The target is a LysR family regulatory protein from Enterobacteriaceae.

Target sequence: MDIRTLRYFVEVVRQQSFTRAAEKLFVTQPTISKMLKNLEDELNCTLLIRDGRKLLLTDTGRVVFERGLAILAEFRQLEAELSDINHLNKGVLRLGIPRWSAC

Starting antibody Fv, with heavy (HC) and light (LC) chains each numbered sequentially: VH: QVQLVQSGAEVKKPGASVKVSCKAFGYTSLYYQDHWVRQAPGQGLEWVGWINPNGSFTRYAQKFQGRVTMTRDTSISTAYMELSRLRSDDTAVYYCARREFTTDEASVSWGQGTMVTVSS VL: DIQMTQSPSSVSASVGDRVTIACQASQYINNNLNWYQQRPGKAPQLLIYAISKLQSGVPSRFSGSGSGTDFTLTINSLQPEDFATYYCQQDDSTGLTFGGGTKLEIK

Predicted complex (target, then binder):
Amino acid sequence: MDIRTLRYFVEVVRQQSFTRAAEKLFVTQPTISKMLKNLEDELNCTLLIRDGRKLLLTDTGRVVFERGLAILAEFRQLEAELSDINHLNKGVLRLGIPRWSAC
Amino acid sequence: QVQLVQSGAEVKKPGASVKVSCKAFGYTSLYYQDHWVRQAPGQGLEWVGWINPNGSFTRYAQKFQGRVTMTRDTSISTAYMELSRLRSDDTAVYYCARREFTTDEASVSWGQGTMVTVSS
Amino acid sequence: DIQMTQSPSSVSASVGDRVTIACQASQYINNNLNWYQQRPGKAPQLLIYAISKLQSGVPSRFSGSGSGTDFTLTINSLQPEDFATYYCQQDDSTGLTFGGGTKLEIK
């Protein structure tokens, strides 16, 4: 299980559509379907079922969705903090400090 | 495209059980439901229930709760519907139908039907 | 539970006629309304999905329309192969809920 797989799962749930999620994420629908199936196999559980045309979360699917949102938010925060450090290093160099250092 | 092939016709007595199979051939998506729909002679289509790909989730129409069991053998790509305590009004053609849900387009494939006759 | 009410239950018509079949859902079902054709002794075949979209291979003489809870299947210029039973079907909620069917018979 990785960040990309969680992003794909969360987007399918948000869009209520494998096709629209694939479009938003710039991948093919078979790619998303395979990644989600691999996630379900890894977790040994079903995350999504269909009720009419709606995609419903199972109990485990709800846990993965809610925790996935939190993990994705923390990952974005990590990327933002690293970006801020890199801008500070560039700013220090622009003030005449002779050594470049980046994370 | 998936092709669904069902088991042959059955003749049963009241009180018996019947188990109809539905074997899938060809490509299908990884996300689908196999539905069972029946049709009594001269009557309309009546939904019985569905089962998910690994068999862990089922839904049954209220009319059939307690008498129907849907299972799957994934090793041979086969779904089953078992109906117990048969009555004469269970005489019908039983269809399996696969509903794929990874596209916005409707994608439903039907089996050829299995005639189940319940008579004394 | 969503109920689907079809009318009429049967129609007699001649080759070349125009036939209209109505379907009413007991609640709003968005665009999740399909039409099936069933010939005697055969499995149902999907004809129209999402109210008005023709399934691949379906002749253009078939059309679907409607919105909200009221939907219509229209067959222009009936052909001999069109004499069959037609079902509306919702898939907005659990199950494949069908209308009672409309039997189209040759006059």

All structures and binding outcomes here come from prediction rather than measurement.

## Variant 1: LC Asn32Tyr

LC Asn32Tyr, in CDR-L1, is predicted to weaken binding relative to the starting design, which remains the current lead. The asparagine hydrogen-bonds to target Arg53 and packs against it. The variant cannot be placed reliably on the target, so the ring's contacts are unknown, but it may be too bulky for this polar site.

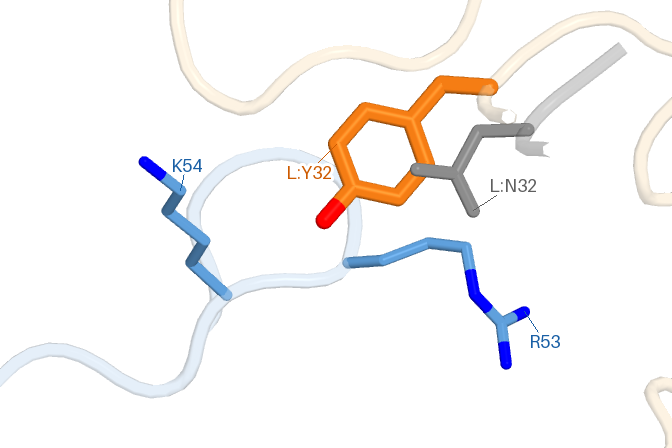
LC Asn32Tyr is overlaid on the earlier pose beside target Arg53 and Lys54, with the old side chain gray, the new one orange and target residues blue. The close-ups each come from a single predicted structure, whose polar contacts are dashed; the discussion ignores those that don't recur across predictions.

## Variant 2: HC Thr103Asp

HC Thr103Asp, in CDR-H3, is predicted to be deleterious. The threonine only grazes target Thr19, and the variant's pose is uncertain, so the contacts do not explain the loss.

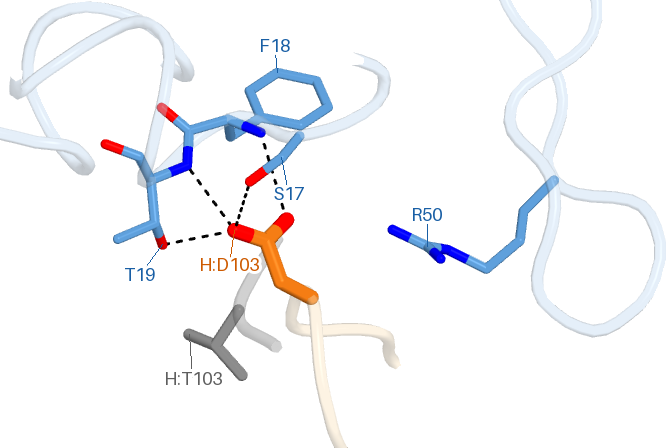
HC Thr103Asp is shown with target Ser17, Phe18, Thr19 and Arg50.

## Variant 3: HC Asn54Arg

HC Asn54Arg, in CDR-H2, is predicted to strengthen binding greatly, and the variant becomes the current lead. The asparagine hydrogen-bonds only to target Thr46. The longer arginine forms a salt bridge with target Asp41, hydrogen-bonds to Asn44 and lies along Asn44, Cys45 and Thr46. Its reach and positive charge probably account for the gain. Elsewhere, target Arg53 loses contacts with HC Asp104 and LC Asp91 but is relieved of the nearby like charge of HC Arg99.

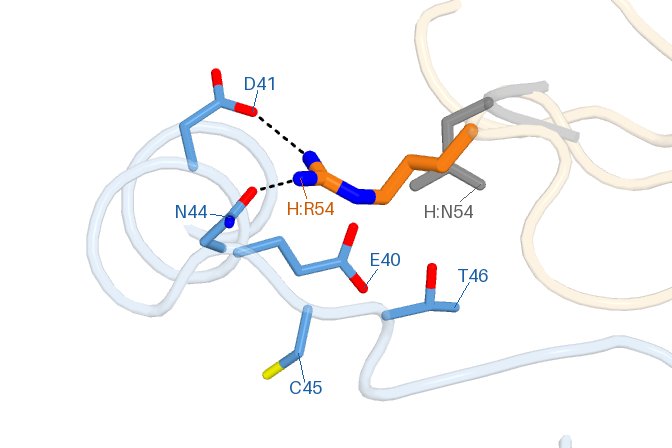
HC Asn54Arg is shown with target Glu40, Asp41, Asn44, Cys45 and Thr46.

## Variant 4: HC Gln33Lys

HC Gln33Lys, in CDR-H1, is predicted to impair binding severely. The glutamine rests against target Arg50 and hydrogen-bonds to its backbone. No dependable pose emerges with lysine, although a positive charge beside that arginine is a plausible cause of the loss.

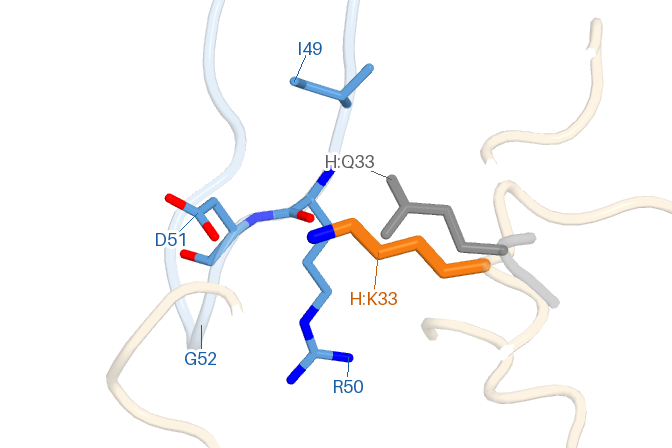
HC Gln33Lys is overlaid on the earlier pose with target Ile49, Arg50, Asp51 and Gly52.

## Variant 5: HC Arg54Glu

The charge reversal HC Arg54Glu is predicted to weaken binding. The arginine's contacts with target Asp41 and Asn44 through Thr46 give way to a salt bridge with Lys37, and the new carboxylate sits close to target Glu40. HC Asn52 also loses its hydrogen bond to target Thr46. The new ion pair apparently cannot offset the repulsion and the lost contacts.

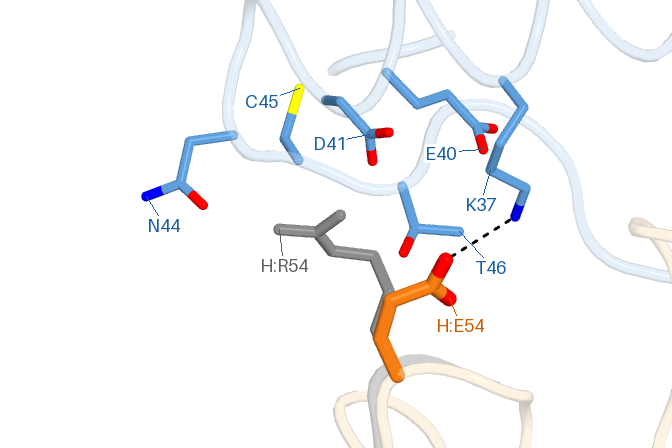
HC Arg54Glu is shown with target Lys37, Glu40, Asp41 and Asn44 through Thr46.

## Variant 6: HC Asn52Glu + Arg54Asn

HC Asn52Glu + Arg54Asn is predicted to be strongly deleterious. In the current lead, HC Asn52 hydrogen-bonds to target Thr46 and HC Arg54 pairs with target Asp41. The variant's placement is too uncertain to assign new contacts. Undoing the edit from variant 3 probably contributes, but the share due to the glutamate cannot be separated.

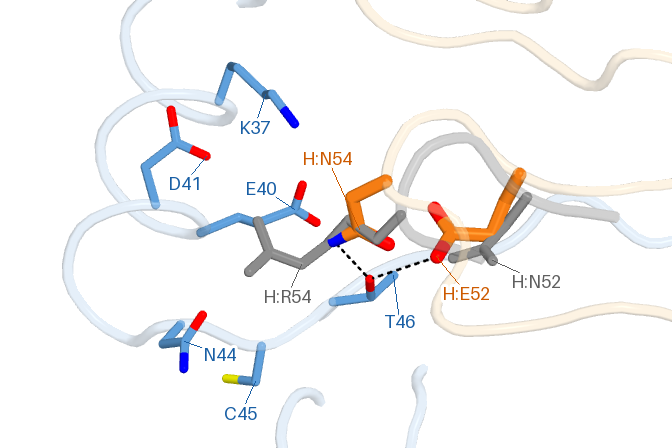
HC Asn52Glu + Arg54Asn is shown with target Lys37, Glu40, Asp41 and Asn44 through Thr46.

## Variant 7: HC Ser56Asp

HC Ser56Asp, in CDR-H2, is predicted to improve binding and is carried forward. Both serine and aspartate hydrogen-bond to target Thr46, so the contacts alone do not explain the gain. A carboxylate may simply be a better acceptor for that bond.

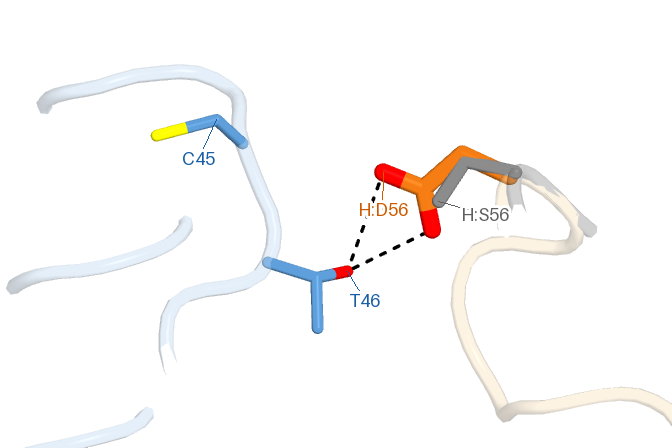
HC Ser56Asp is shown with target Cys45 and Thr46.

## Variant 8: HC Pro53Tyr + Arg99Asp

HC Pro53Tyr + Arg99Asp is predicted to be beneficial, and both edits enter the current lead. In CDR-H2, the proline has no consistent contact, whereas tyrosine packs against target Lys37 and Glu40 and hydrogen-bonds to Glu40. In CDR-H3, an arginine that only brushes target Arg50 becomes an aspartate that forms a salt bridge with it. HC Thr102 meanwhile loses its hydrogen bonding to target Gln29. Added packing and better charge matching could each help, and neither edit is tested alone.

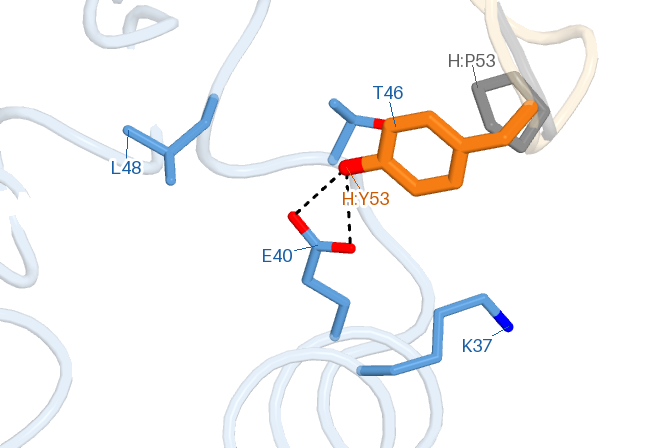
HC Pro53Tyr is shown with target Lys37, Glu40, Thr46 and Leu48.

## Variant 9: HC Phe101Glu

With HC Phe101Glu, in CDR-H3, binding is predicted to weaken. The phenylalanine packs against target Phe18, Arg50 and Leu55. Glutamate still touches Phe18 and Arg50, and adds a salt bridge to Arg50 and a backbone hydrogen bond to Gln29, but it loses Leu55. HC Leu30 and Tyr31 also give up some contacts. This partly hydrophobic site seems to suit a ring better than a charge.

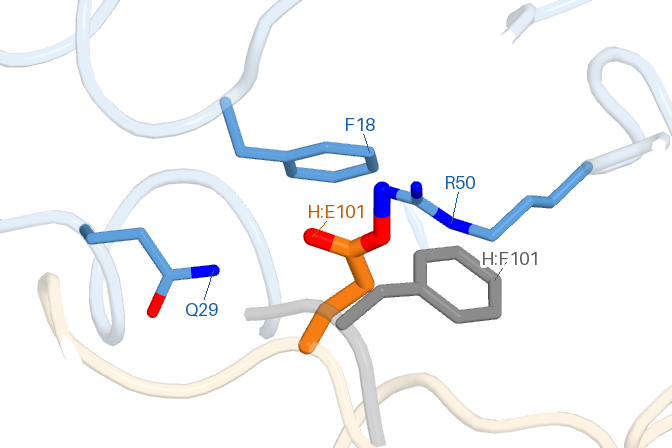
HC Phe101Glu is shown with target Phe18, Gln29 and Arg50, with the previous binder overlaid on the new pose.

## Variant 10: HC Asn52Tyr

HC Asn52Tyr is predicted to impair binding greatly. The asparagine's hydrogen bond to target Thr46 is exchanged for packing against Ile49 and a hydrogen bond to the Arg50 backbone. However, packing is lost between HC Gln33 and target Arg50, and between HC Tyr53 and target Glu40. The larger side chain may gain its contacts by displacing its neighbors.

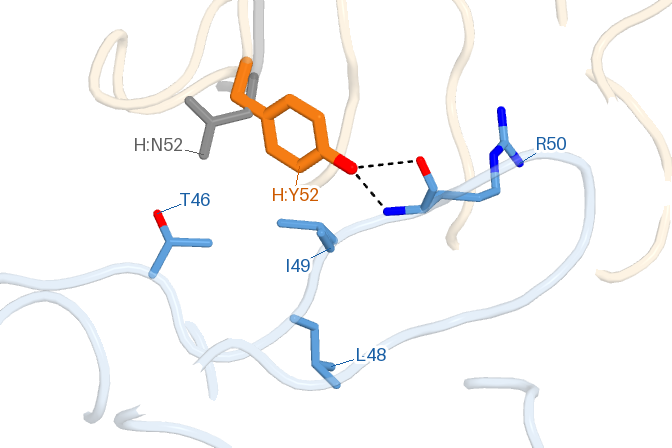
HC Asn52Tyr is shown with target Thr46, Leu48, Ile49 and Arg50.

## Variant 11: HC Arg54Leu

HC Arg54Leu is predicted to be deleterious. Leucine keeps only the packing against target Thr46, losing the salt bridge to Asp41, the hydrogen bond to Asn44 and contact with Glu40 and Cys45. The edit does remove a like charge near target Lys37, but the arginine's interactions appear to be worth that cost.

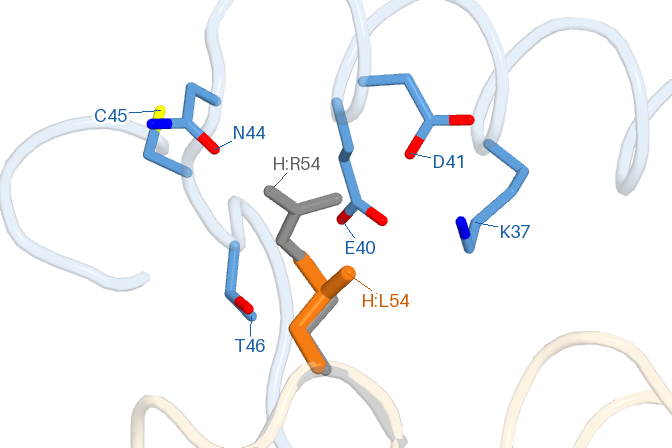
HC Arg54Leu is shown with target Lys37, Glu40, Asp41 and Asn44 through Thr46.

## Variant 12: HC Tyr53Lys + Thr102Tyr

Together, HC Tyr53Lys + Thr102Tyr are predicted to weaken binding. The lysine makes no lasting contact where the ring lay against target Lys37 and Glu40, so a nearby acid does not guarantee a salt bridge. In CDR-H3, HC Tyr102 retains the threonine's packing against target Phe18 and Gln29 but lacks its backbone hydrogen bond to Thr19. Either loss could matter.

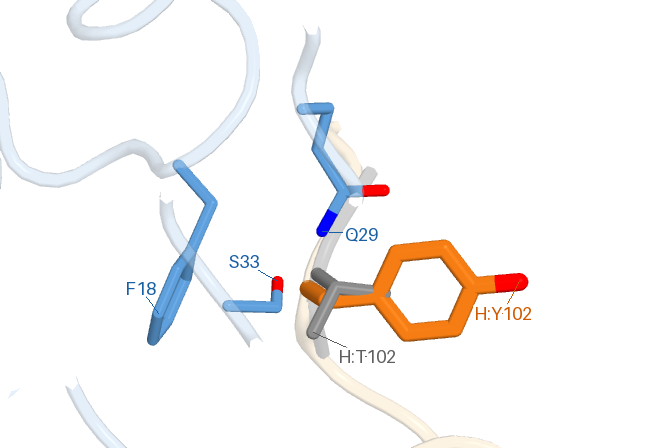
HC Thr102Tyr is shown with target Phe18, Gln29 and Ser33.

## Variant 13: HC Arg54Thr + Phe101Val

HC Arg54Thr + Phe101Val is predicted to weaken binding sharply. Threonine hydrogen-bonds to target Thr46 but does not reach Asp41 or Asn44. Valine touches target Arg50 and adds a backbone hydrogen bond to it, while giving up Phe18 and Leu55. HC Asn52 and Thr102 lose contacts too. Shortening side chains in both loops probably loosens the interface broadly.

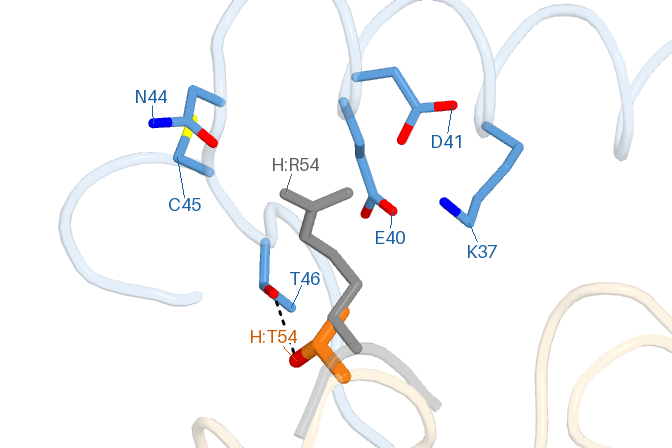
HC Arg54Thr is shown with target Lys37, Glu40, Asp41 and Asn44 through Thr46.

## Variant 14: HC Gln33Trp + Thr102Met

HC Gln33Trp + Thr102Met is predicted to be highly deleterious. Tryptophan packs against target Ile49 and Arg50 but lacks the glutamine's hydrogen bond to the Arg50 backbone. Methionine preserves the threonine's contacts and adds target Ser33. The missing bond or the extra bulk may be responsible, and neither edit can be singled out.

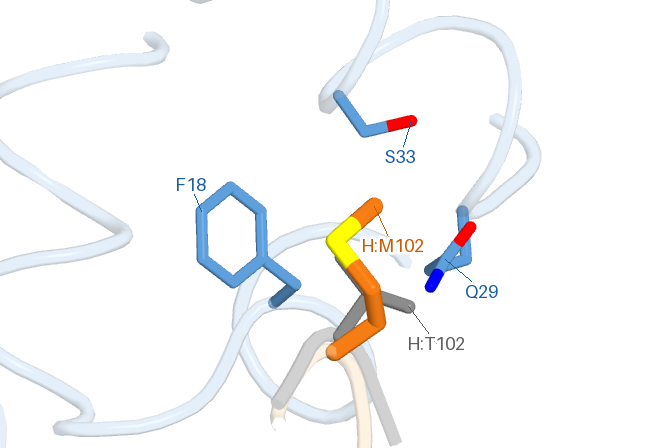
HC Thr102Met is shown with target Phe18, Gln29 and Ser33.

## Variant 15: HC Asp56Trp

HC Asp56Trp is predicted to impair binding severely. In the current lead, the aspartate hydrogen-bonds to both the side chain and the backbone of target Thr46. Tryptophan instead lies against target Asn44 and Cys45, and HC Arg54 loses its hold on Asn44. The indole thus appears both to forfeit polar contacts and to crowd the arginine.

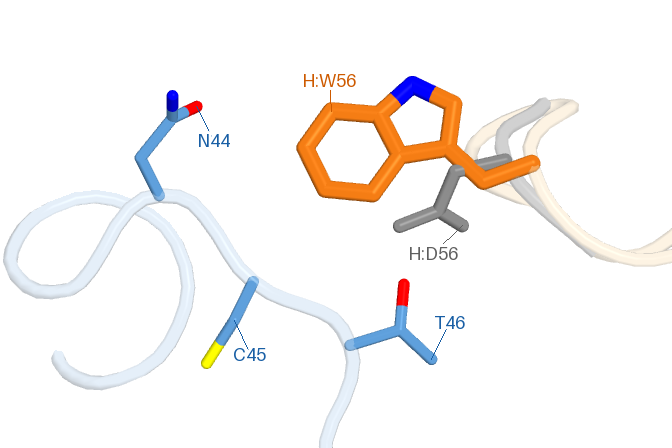
HC Asp56Trp is shown with target Asn44, Cys45 and Thr46.

## Variant 16: HC Phe101Ala + Thr103Leu

For HC Phe101Ala + Thr103Leu, binding is predicted to weaken greatly. Like valine, alanine contacts target Arg50 but leaves Phe18 and Leu55. Leucine replaces a marginally engaged threonine, touching target Ser17 and making a backbone hydrogen bond to Arg53. HC Asn52 and Arg54 also lose contacts. Removal of the ring is a likely contributor, in line with variant 9, although the leucine may add to the loss.

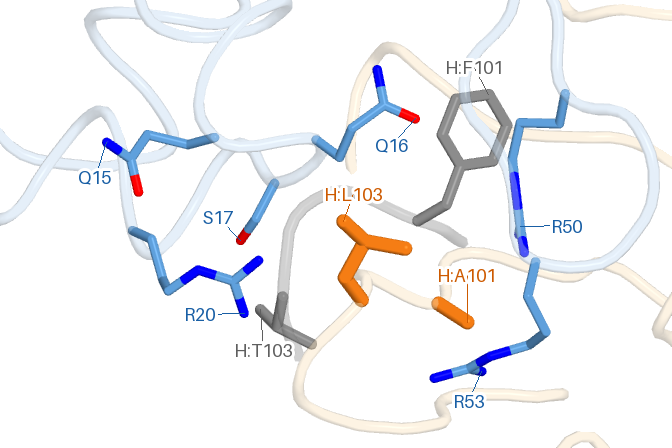
HC Phe101Ala + Thr103Leu is shown with target Gln15 through Ser17, Arg20, Arg50 and Arg53, with the previous binder overlaid on the new pose.

## Variant 17: HC Gln33Glu + Asp56Trp

HC Gln33Glu + Asp56Trp is predicted to be strongly deleterious. Glutamate trades the hydrogen bond to the target Arg50 backbone for a salt bridge with its side chain. Tryptophan again abandons target Thr46 for Asn44 and Cys45, and HC Arg54 again loses Asn44. Because HC Asp56Trp alone gives a large predicted loss, the glutamate's own effect remains unresolved.

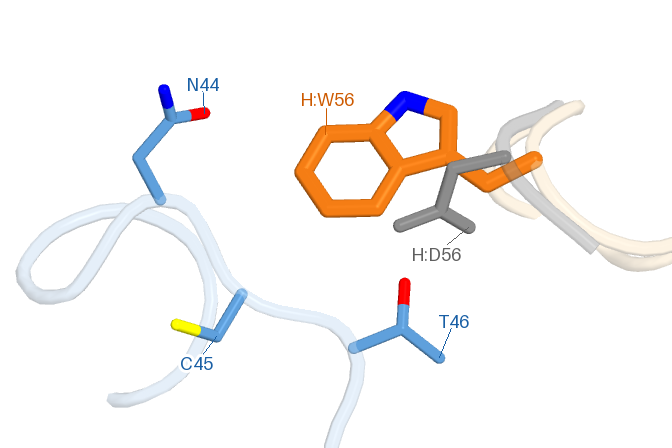
HC Asp56Trp is shown in this variant with target Asn44, Cys45 and Thr46.

## Variant 18: HC Tyr31Trp

HC Tyr31Trp, in CDR-H1, is predicted to be neutral and is not carried forward. Both rings pack against target Phe18, Ser33, Leu36, Lys37 and Glu40. Tyrosine hydrogen-bonds to Glu40 and the backbone of Leu36 and Lys37, whereas tryptophan bonds to the Ser33 backbone and also reaches Leu48. The wider packing may roughly balance the lost polar contacts.

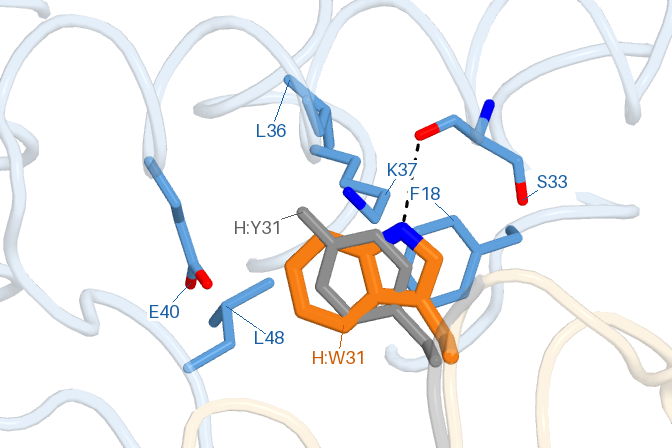
HC Tyr31Trp is shown with target Phe18, Ser33, Leu36, Lys37, Glu40 and Leu48.

## Final design

The best design overall is variant 8, which carries HC Pro53Tyr + Asn54Arg + Ser56Asp + Arg99Asp. It is predicted to bind far better than the starting design, and its interface is modelled with confidence.

Final sequence: VH: QVQLVQSGAEVKKPGASVKVSCKAFGYTSLYYQDHWVRQAPGQGLEWVGWINYRGDFTRYAQKFQGRVTMTRDTSISTAYMELSRLRSDDTAVYYCARDEFTTDEASVSWGQGTMVTVSS VL: DIQMTQSPSSVSASVGDRVTIACQASQYINNNLNWYQQRPGKAPQLLIYAISKLQSGVPSRFSGSGSGTDFTLTINSLQPEDFATYYCQQDDSTGLTFGGGTKLEIK

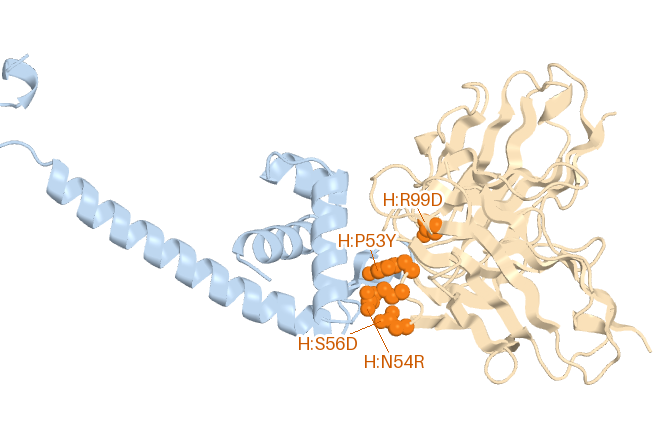
The final complex is shown with the target pale blue, the binder pale orange and the side chains that differ from the start as orange spheres.

## What the predictions favor

The predictions favor a CDR-H2 fitted to the target surface from Lys37 to Thr46. At HC 54, a long, positive arginine that reaches target Asp41 outperforms asparagine, glutamate and leucine. Small hydrogen-bonding side chains, HC Asn52 and Asp56, suit target Thr46. HC Tyr53, against target Lys37 and Glu40, and HC Asp99, opposite target Arg50, are supported as a pair.

Aromatic rings are favored around target Phe18: tyrosine or tryptophan at HC 31, and phenylalanine at HC 101, which also covers target Leu55. Glutamine at HC 33 suits the target Arg50 backbone. The final model also pairs HC Arg59, HC Asp104 and LC Asp91 with target Asp51, Arg20 and Arg53, respectively, although no variant tests these positions.

The predictions argue against bulky rings at HC 52, HC 56 and LC 32, lysine at HC 33, aspartate at HC 103 and removal of the HC 101 ring. They also disfavor gaining a salt bridge at the expense of existing packing, as glutamate does at HC 54 and HC 101.